Target, a YmaF family protein from Eubacteriales: MYHTHHYSGYTTVTDGHSHRYDGETSAAQTGVPHIHYIVGYTDFADGHRHYYAMQTSPNYQVPGGHIHFISGPTYITEQHYHLMKDKTSVD

Starting minibinder: QFDFYKLYSDKEDRLILRMLEVLFENDMSEEKVEKILKAFLPTKKMKKKFLRIYNEIKDHYKEENVEKVEKVFKKIQ

The predicted pose of the binder on its target:
């Protein structure tokens, strides 16, 4: 059985601005140790957006199921990048 | 400029649309394209939904990127 998680948040502030992002992870098999991938673009801010692509942490058990941590940089656009630090929805 | 934020109510449709944007707008190796497609399309249902959305939007992208994604997708079906 396969599942996904929702994620949303804001990047860190760099160069005087931040970007909102949201999405669904890739699918992974339920009931075994696993990771997910996230890929996408942030929302536009300051006239641009940033591509991101990274894997999540392994599943981390919490009340009601499990989550994954998101930690990593966006790709460089307009000579800077931002950091994404977040956690997914519980599945 | 294509608007990827057309109103899709289904989360899977929005996920597939964002995945396709990534695949078409970045110069990725076939190996990386294959990894992404396998990770996001684990079932026949998802592959079928991908094909539906792919056909809606492919004309908005560079022909060489469309061909690369199509070649890899045929291999993993």
């Amino acid at each position: 059985m396969y599942h996904t998680h929702h994620y949303s948040g804001y990047t860190t502030v760099t160069d005087g601005h931040s970007h909102r992002y949201d999405g669904e992870t890739s699918a992974a098999q339920t009931g075994v140790p696993h990771i997910h991938y996230i890929v996408g673009y942030t929302d536009f801010a300051d006239g641009h957006r940033h591509y991101y692509a990274m894997q999540t942490s392994p599943n981390y058990q919490v009340p009601g199921g499990h989550i994954h941590f998101i930690s990593g940089p966006t790709y460089i656009t307009e000579q800077h990048y931002h950091l994404m630090k977040d956690k997914t929805s519980v599945d | 400029q294509f608007d990827f934020y057309k109103l899709y109510s289904d989360k899977e449709d929005r996920l597939i649309l964002r995945m396709l944007e990534v695949l078409f707008e970045n110069d990725m190796s076939e190996e990386k394209v294959e990894k992404i497609l396998k990770a996001f399309l684990p079932t026949k249902k998802m592959k079928k939904k991908f094909l539906r959305i792919y056909n809606e939007i492919k004309d908005h992208y560079k022909e060489e990127n469309v061909e690369k994604v199509e070649k890899v997708f045929k291999k993993i079906q």

Every structure and change in binding reported here is predicted, not measured.

## Variant 1

Under binder replacements E21V, N26Y and F40L, predicted affinity holds about steady. V21 gives up a salt bridge to target R49, and Y26 trades a hydrogen bond with target Y41 for one with the I76 backbone. L40 keeps most of the phenylalanine's contacts. The binder shifts, and gains may offset losses. The starting design remains the parent, the design to which replacements are applied.

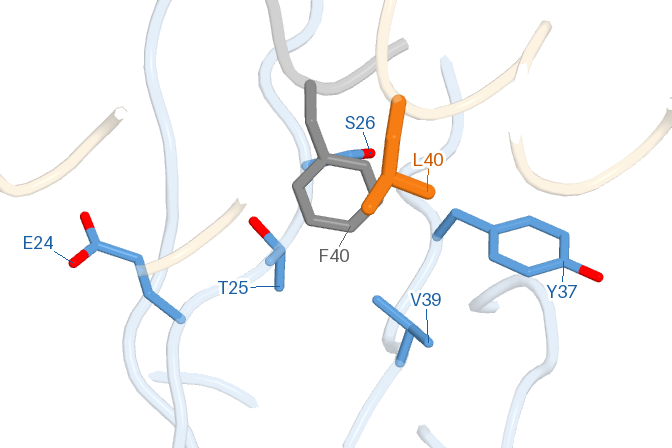
F40L near target S26, Y37 and V39, with the old side chain gray, the new one orange and target residues blue. These views use one predicted model apiece and draw its polar contacts as dashes; the text counts only contacts that most of the models share.

## Variant 2

Once L20I is introduced, the modelled interaction strengthens greatly. Neither side chain makes steady contact with the target, so the effect is presumably indirect. Binder M19 now meets target V39 and binder K32 reaches target A53, while binder E21 loses its salt bridge. This variant becomes the parent.

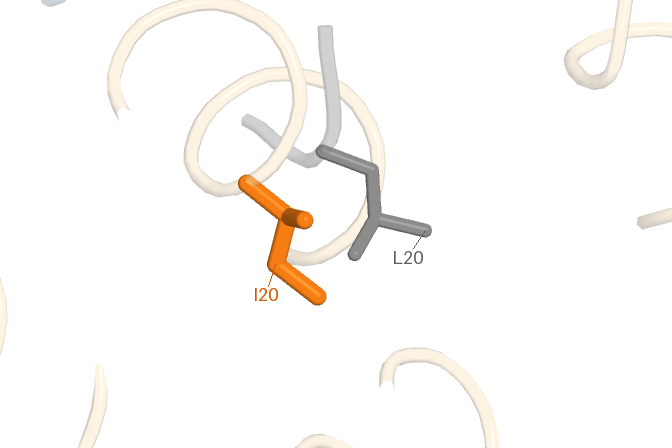
L20I, with no target residue close enough to draw.

## Variant 3

Applied together, K11G and K32E are predicted to be detrimental to binding. Glycine removes a salt bridge to target E24 and may loosen helix 1. E32 leaves target A53, whose backbone the lysine hydrogen-bonds, for target Y75. Either replacement could be responsible, and neither is kept.

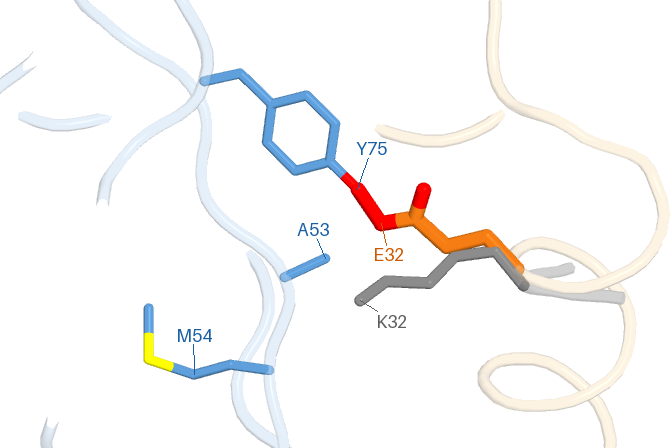
K32E beside target A53, M54 and Y75.

## Variant 4

The V22F variant is predicted to bind far less strongly than the parent. In helix 1, valine sits against target V39, G40 and Y41. The larger ring keeps V39 but turns toward target Y51 and A53, and binder K32 loses its hold on A53. The added bulk seems to displace useful contacts.

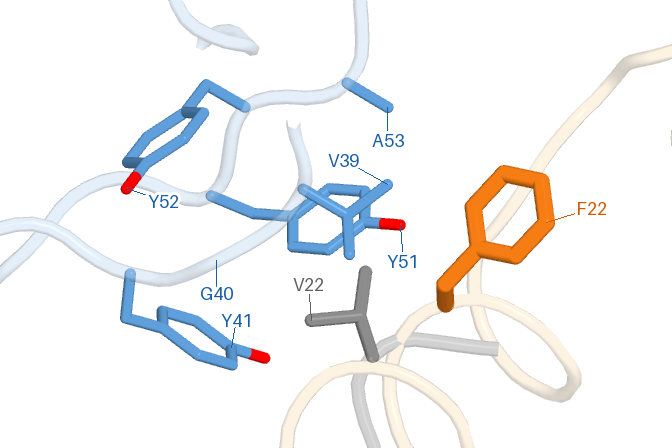
V22F among target V39, G40, Y41, Y51 and A53.

## Variant 5

Versus the parent, the variant with M19E, A39L and F40Y is expected to be much the weaker binder. It cannot be placed reliably on the target, so its contacts are unknown. The original residues cover target Y37 and V39, a largely nonpolar patch where added charge or bulk may fit poorly.

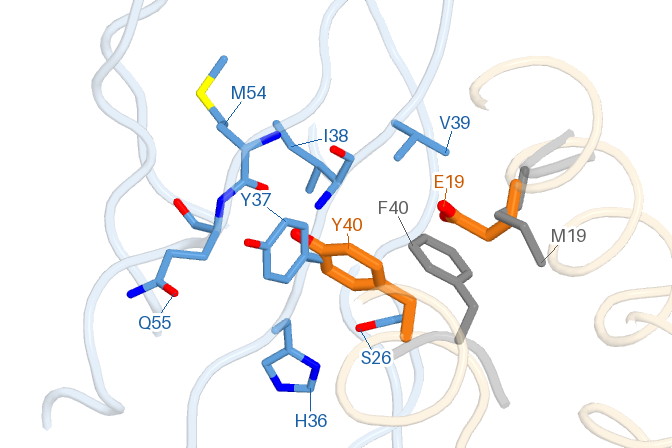
F40Y and M19E laid onto the parent's pose, near target S26, Y37, V39 and M54.

## Variant 6

Variant D3E with E63K, modelled against the target: a gain in affinity. Neither position, in a loop and helix 4 respectively, touches the target steadily before or after, and binder M19 slips off target V39. The contacts do not explain the gain. Both replacements are carried forward.

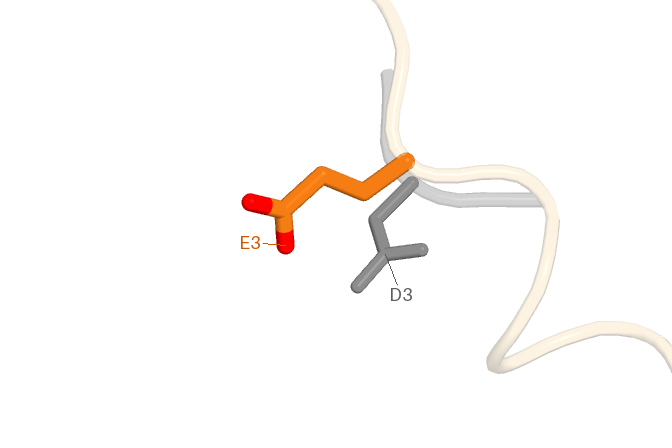
D3E, with no target residue within drawing range.

## Variant 7

Under V22A, N26G and A39G, predicted affinity goes down sharply. A22 only grazes target V39 and G40, G26 loses the hydrogen bond to target Y41, and G39 scarcely reaches target Y37. Trimming all three probably leaves the interface underfilled, though their shares cannot be separated.

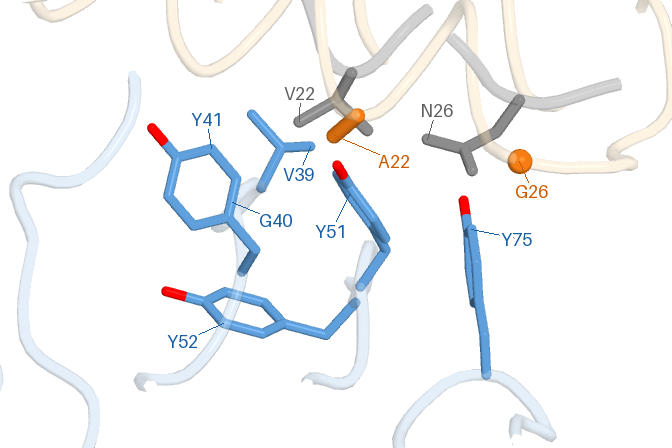
V22A and N26G facing target V39, G40, Y41, Y51 and Y75.

## Variant 8

Once R18Y and N26F are introduced, the computed interaction weakens greatly. R18, in helix 1, hydrogen-bonds to target Y52 and the backbone of target D22 and V39, while N26 bonds to target Y41. The new rings only lie against the surface, Y18 on target G40 and Y41 and F26 on target Y51 and Y75. The binder shifts, plausibly because its polar anchors are gone.

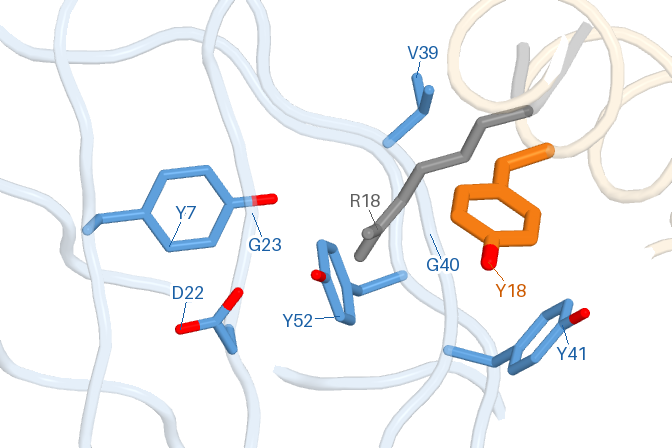
R18Y with target D22, V39, G40, Y41 and Y52.

## Variant 9

Applied to the parent, I20L, V22F and Y54F are predicted to be highly detrimental. Binder positions 20 and 54 make no steady target contact. F22 leaves target G40 and Y41, and binder M28 and K32 lose target Y51 and A53, respectively. This resembles variant 4, although the other replacements may contribute.

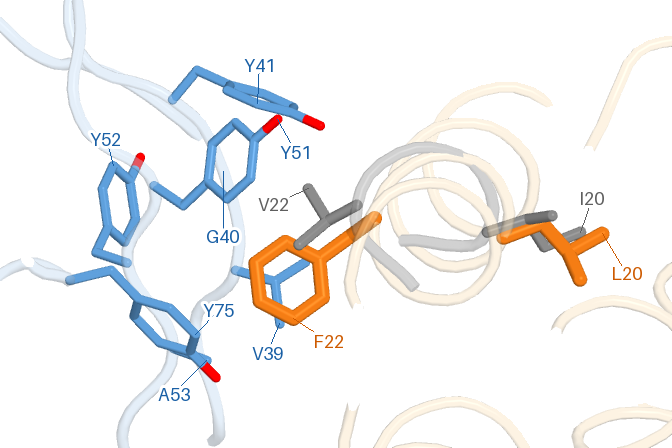
V22F and I20L, with target V39, Y41, Y51, A53 and Y75.

## Variant 10

With V22F alone on the current parent, the variant is predicted to bind less strongly. Here the ring keeps the valine's partners and adds target Y51, Y52 and A53. Yet binder M28 and K32 again lose their contacts with Y51 and A53, suggesting that the ring gains ground at its neighbors' expense.

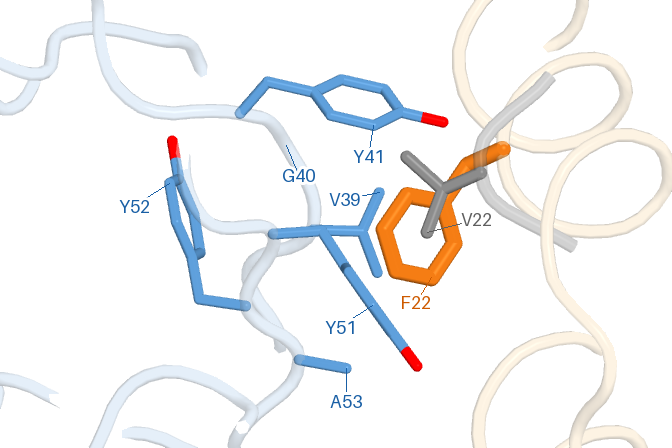
V22F against target V39 to Y41 and Y51 to A53.

## Variant 11

Versus the parent, the variant with R18H and N26T is expected to be the weaker binder. Histidine rests on target Y41 without any of the arginine's hydrogen bonds. Threonine touches target Y51 and Y75 but does not bond to Y41. Polarity alone appears insufficient without suitable reach and geometry.

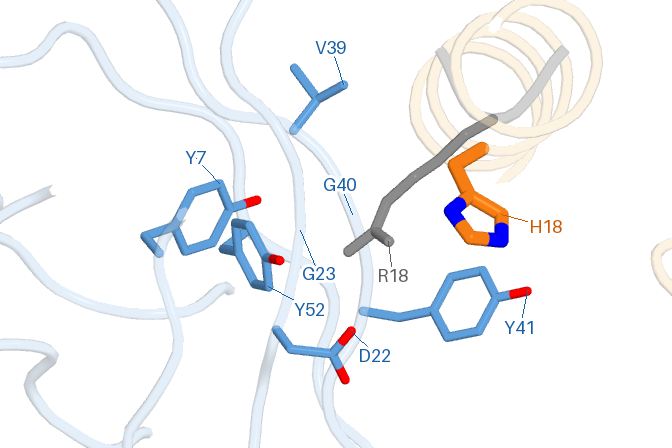
R18H near target D22, V39, Y41 and Y52.

## Variant 12

Variant L7M, I20L and K62S, modelled against the target: a gain in affinity. None of these positions contacts the target steadily, and no contact change accounts for the result. Position 20 returns to leucine, so isoleucine is not required in this combination. This variant becomes the parent.

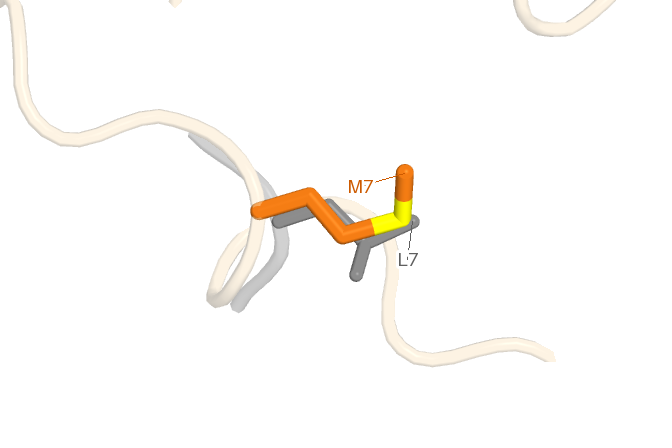
L7M, with no target residue near enough to show.

## Variant 13

Under K32E, predicted affinity stays about level. From helix 2, glutamate keeps the lysine's hydrogen bond to target Y37 but loses target A53, so the A53 contacts appear dispensable. That hints at K11G as the cost in variant 3, though the parent differs. K32 is retained.

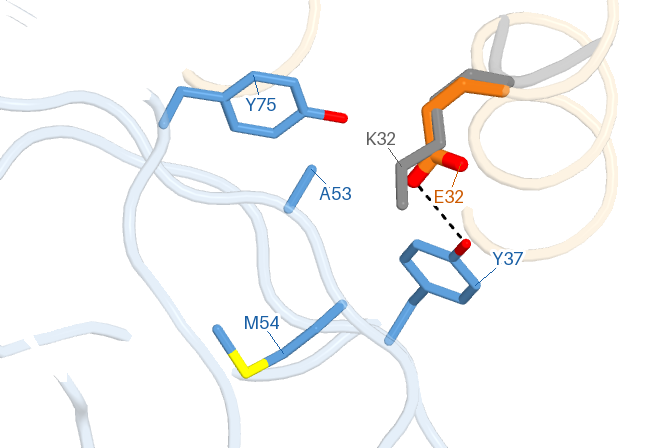
K32E with target Y37, A53, M54 and Y75.

## Variant 14

Once V22F and M28N are introduced, the modelled interaction weakens severely. F22 moves off target G40 and Y41, and binder E25 and N26 lose their hydrogen bonds to Y41. N28 exchanges the methionine's nonpolar contact with target Y51 and Y75 for a hydrogen bond to Y75. Both changes may hurt.

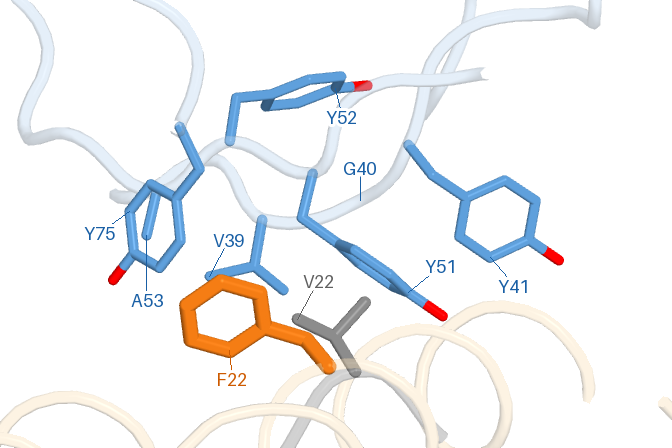
V22F amid target G40, Y41, Y51 and Y75.

## Variant 15

Applied together, R18Y, N26I and K32I are predicted to be strongly detrimental. All three positions lose their hydrogen bonds: Y18 leans on target Y41, I26 lies against target Y51 and Y75, and I32 has no steady partner. Given the tolerance for K32E, positions 18 and 26 are the likelier causes.

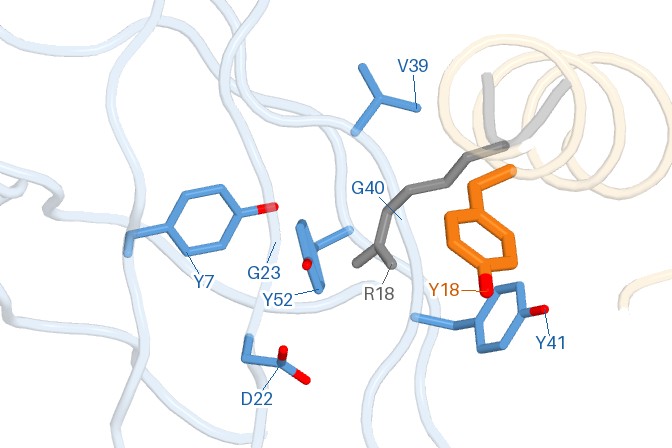
R18Y beside target D22, V39, Y41 and Y52.

## Variant 16

With V22F alone on this parent, the variant is computed to bind far less strongly. The ring abandons target G40 and Y41 for Y52, A53 and Y75. Binder R18 loses its bond to the target V39 backbone, and binder E25 and N26 lose theirs to target Y41. One oversized residue apparently disrupts the surrounding polar network.

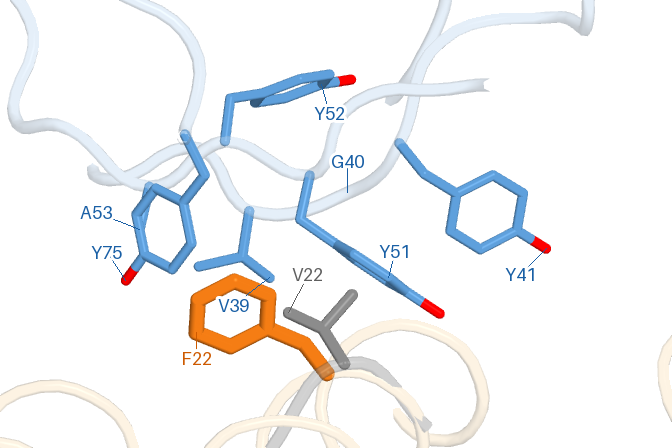
V22F surrounded by target V39, Y41, Y52, A53 and Y75.

## Variant 17

Versus the parent, the M28N variant is predicted to be much the weaker binder. This loop methionine lies against target Y51 and Y75, whereas asparagine hydrogen-bonds to both. The new bonds probably cannot repay the loss of nonpolar cover on the rings, or the cost of taking an amide out of water.

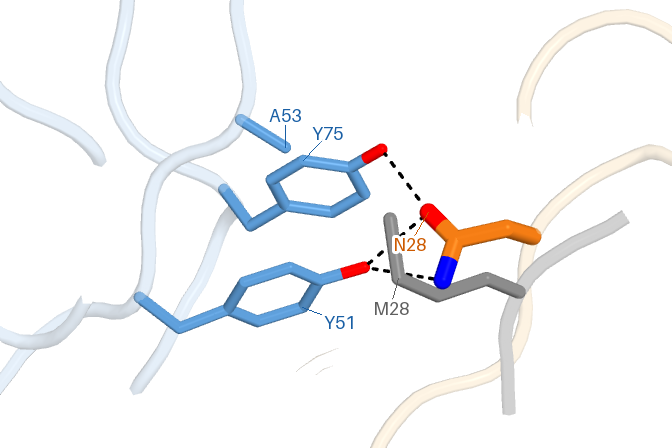
M28N next to target Y51, A53 and Y75.

## Variant 18

Variant M28W, modelled against the target: essentially no change in affinity. Tryptophan preserves contact with target Y51 and Y75 and adds A53, while binder K32 loses its bond to the A53 backbone. Together with M28N, this suggests that nonpolar surface matters more here than exact shape. The parent keeps methionine.

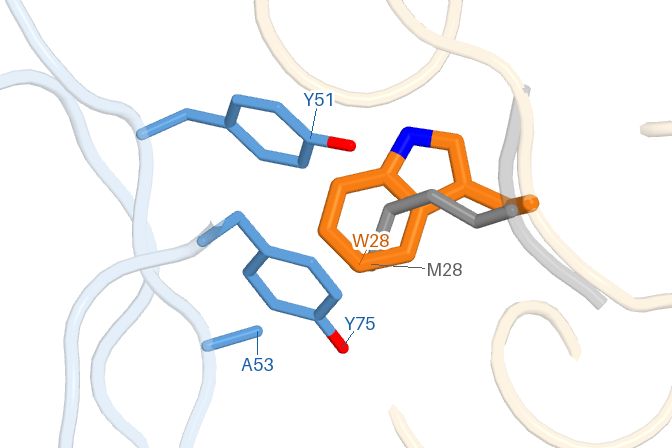
M28W next to target Y51, A53 and Y75.

## Variant 19

Under M19L and F40V, predicted affinity goes down steeply. L19 settles onto target V39, which methionine only brushes, but V40 no longer reaches that residue as phenylalanine does. Binder R18 also loses its hydrogen bonds to target Y52 and the V39 backbone. Repacking may disturb the arginine, though neither replacement is isolated.

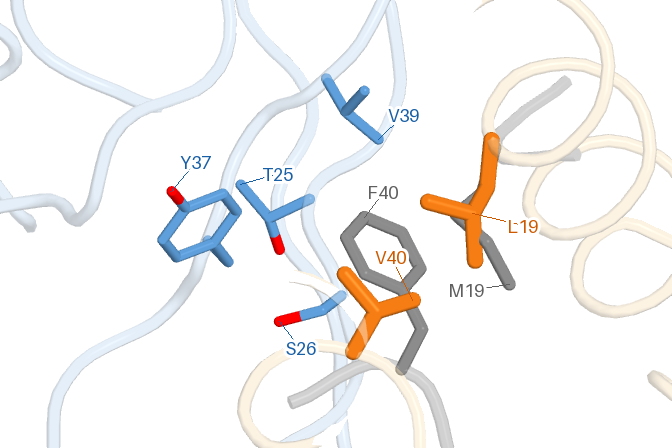
F40V and M19L near target T25, S26, Y37 and V39.

## Best design

Variant 12 is the best overall and is predicted to bind far more strongly than the start. It carries D3E, L7M, K62S and E63K, with L20I having been reversed.

Final sequence: QFEFYKMYSDKEDRLILRMLEVLFENDMSEEKVEKILKAFLPTKKMKKKFLRIYNEIKDHYSKENVEKVEKVFKKIQ

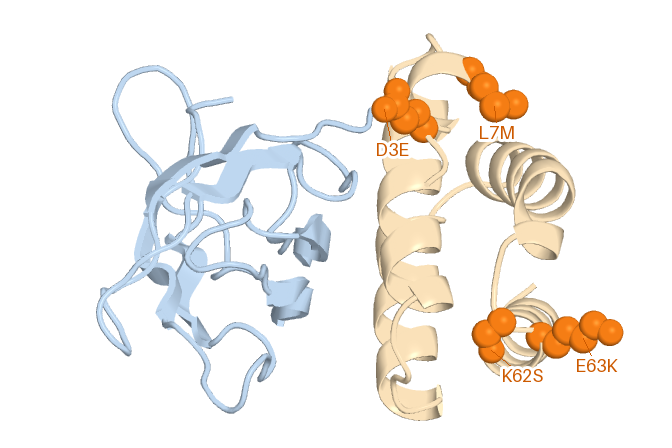
The final complex, with the target pale blue, the binder pale orange and side chains that differ from the start as orange spheres.

## What this target wants

The retained replacements all lack steady target contact, and their predicted benefit is unexplained. The interface rests on residues present from the start.

The predictions favor a compact nonpolar residue, valine, at binder position 22, against target V39, G40, Y41 and Y51. Around it they favor hydrogen bonds, from binder R18 to target Y52 and the D22 and V39 backbone, and from binder E25 and N26 to target Y41. That preference is less certain: R18 and N26 change only in combinations, one containing N26Y is neutral, and E25 is never replaced.

At binder position 28, they favor a sizeable nonpolar side chain, methionine or tryptophan, over target Y51 and Y75. Binder I36, A39 and F40 supply nonpolar cover for the patch around target Y37 and V39, while position 32 accepts either lysine or glutamate in the final design.

The predictions argue against phenylalanine at binder position 22 and asparagine at 28. On the evidence of combined replacements, they also disfavor giving up R18 or trimming several interface side chains at once.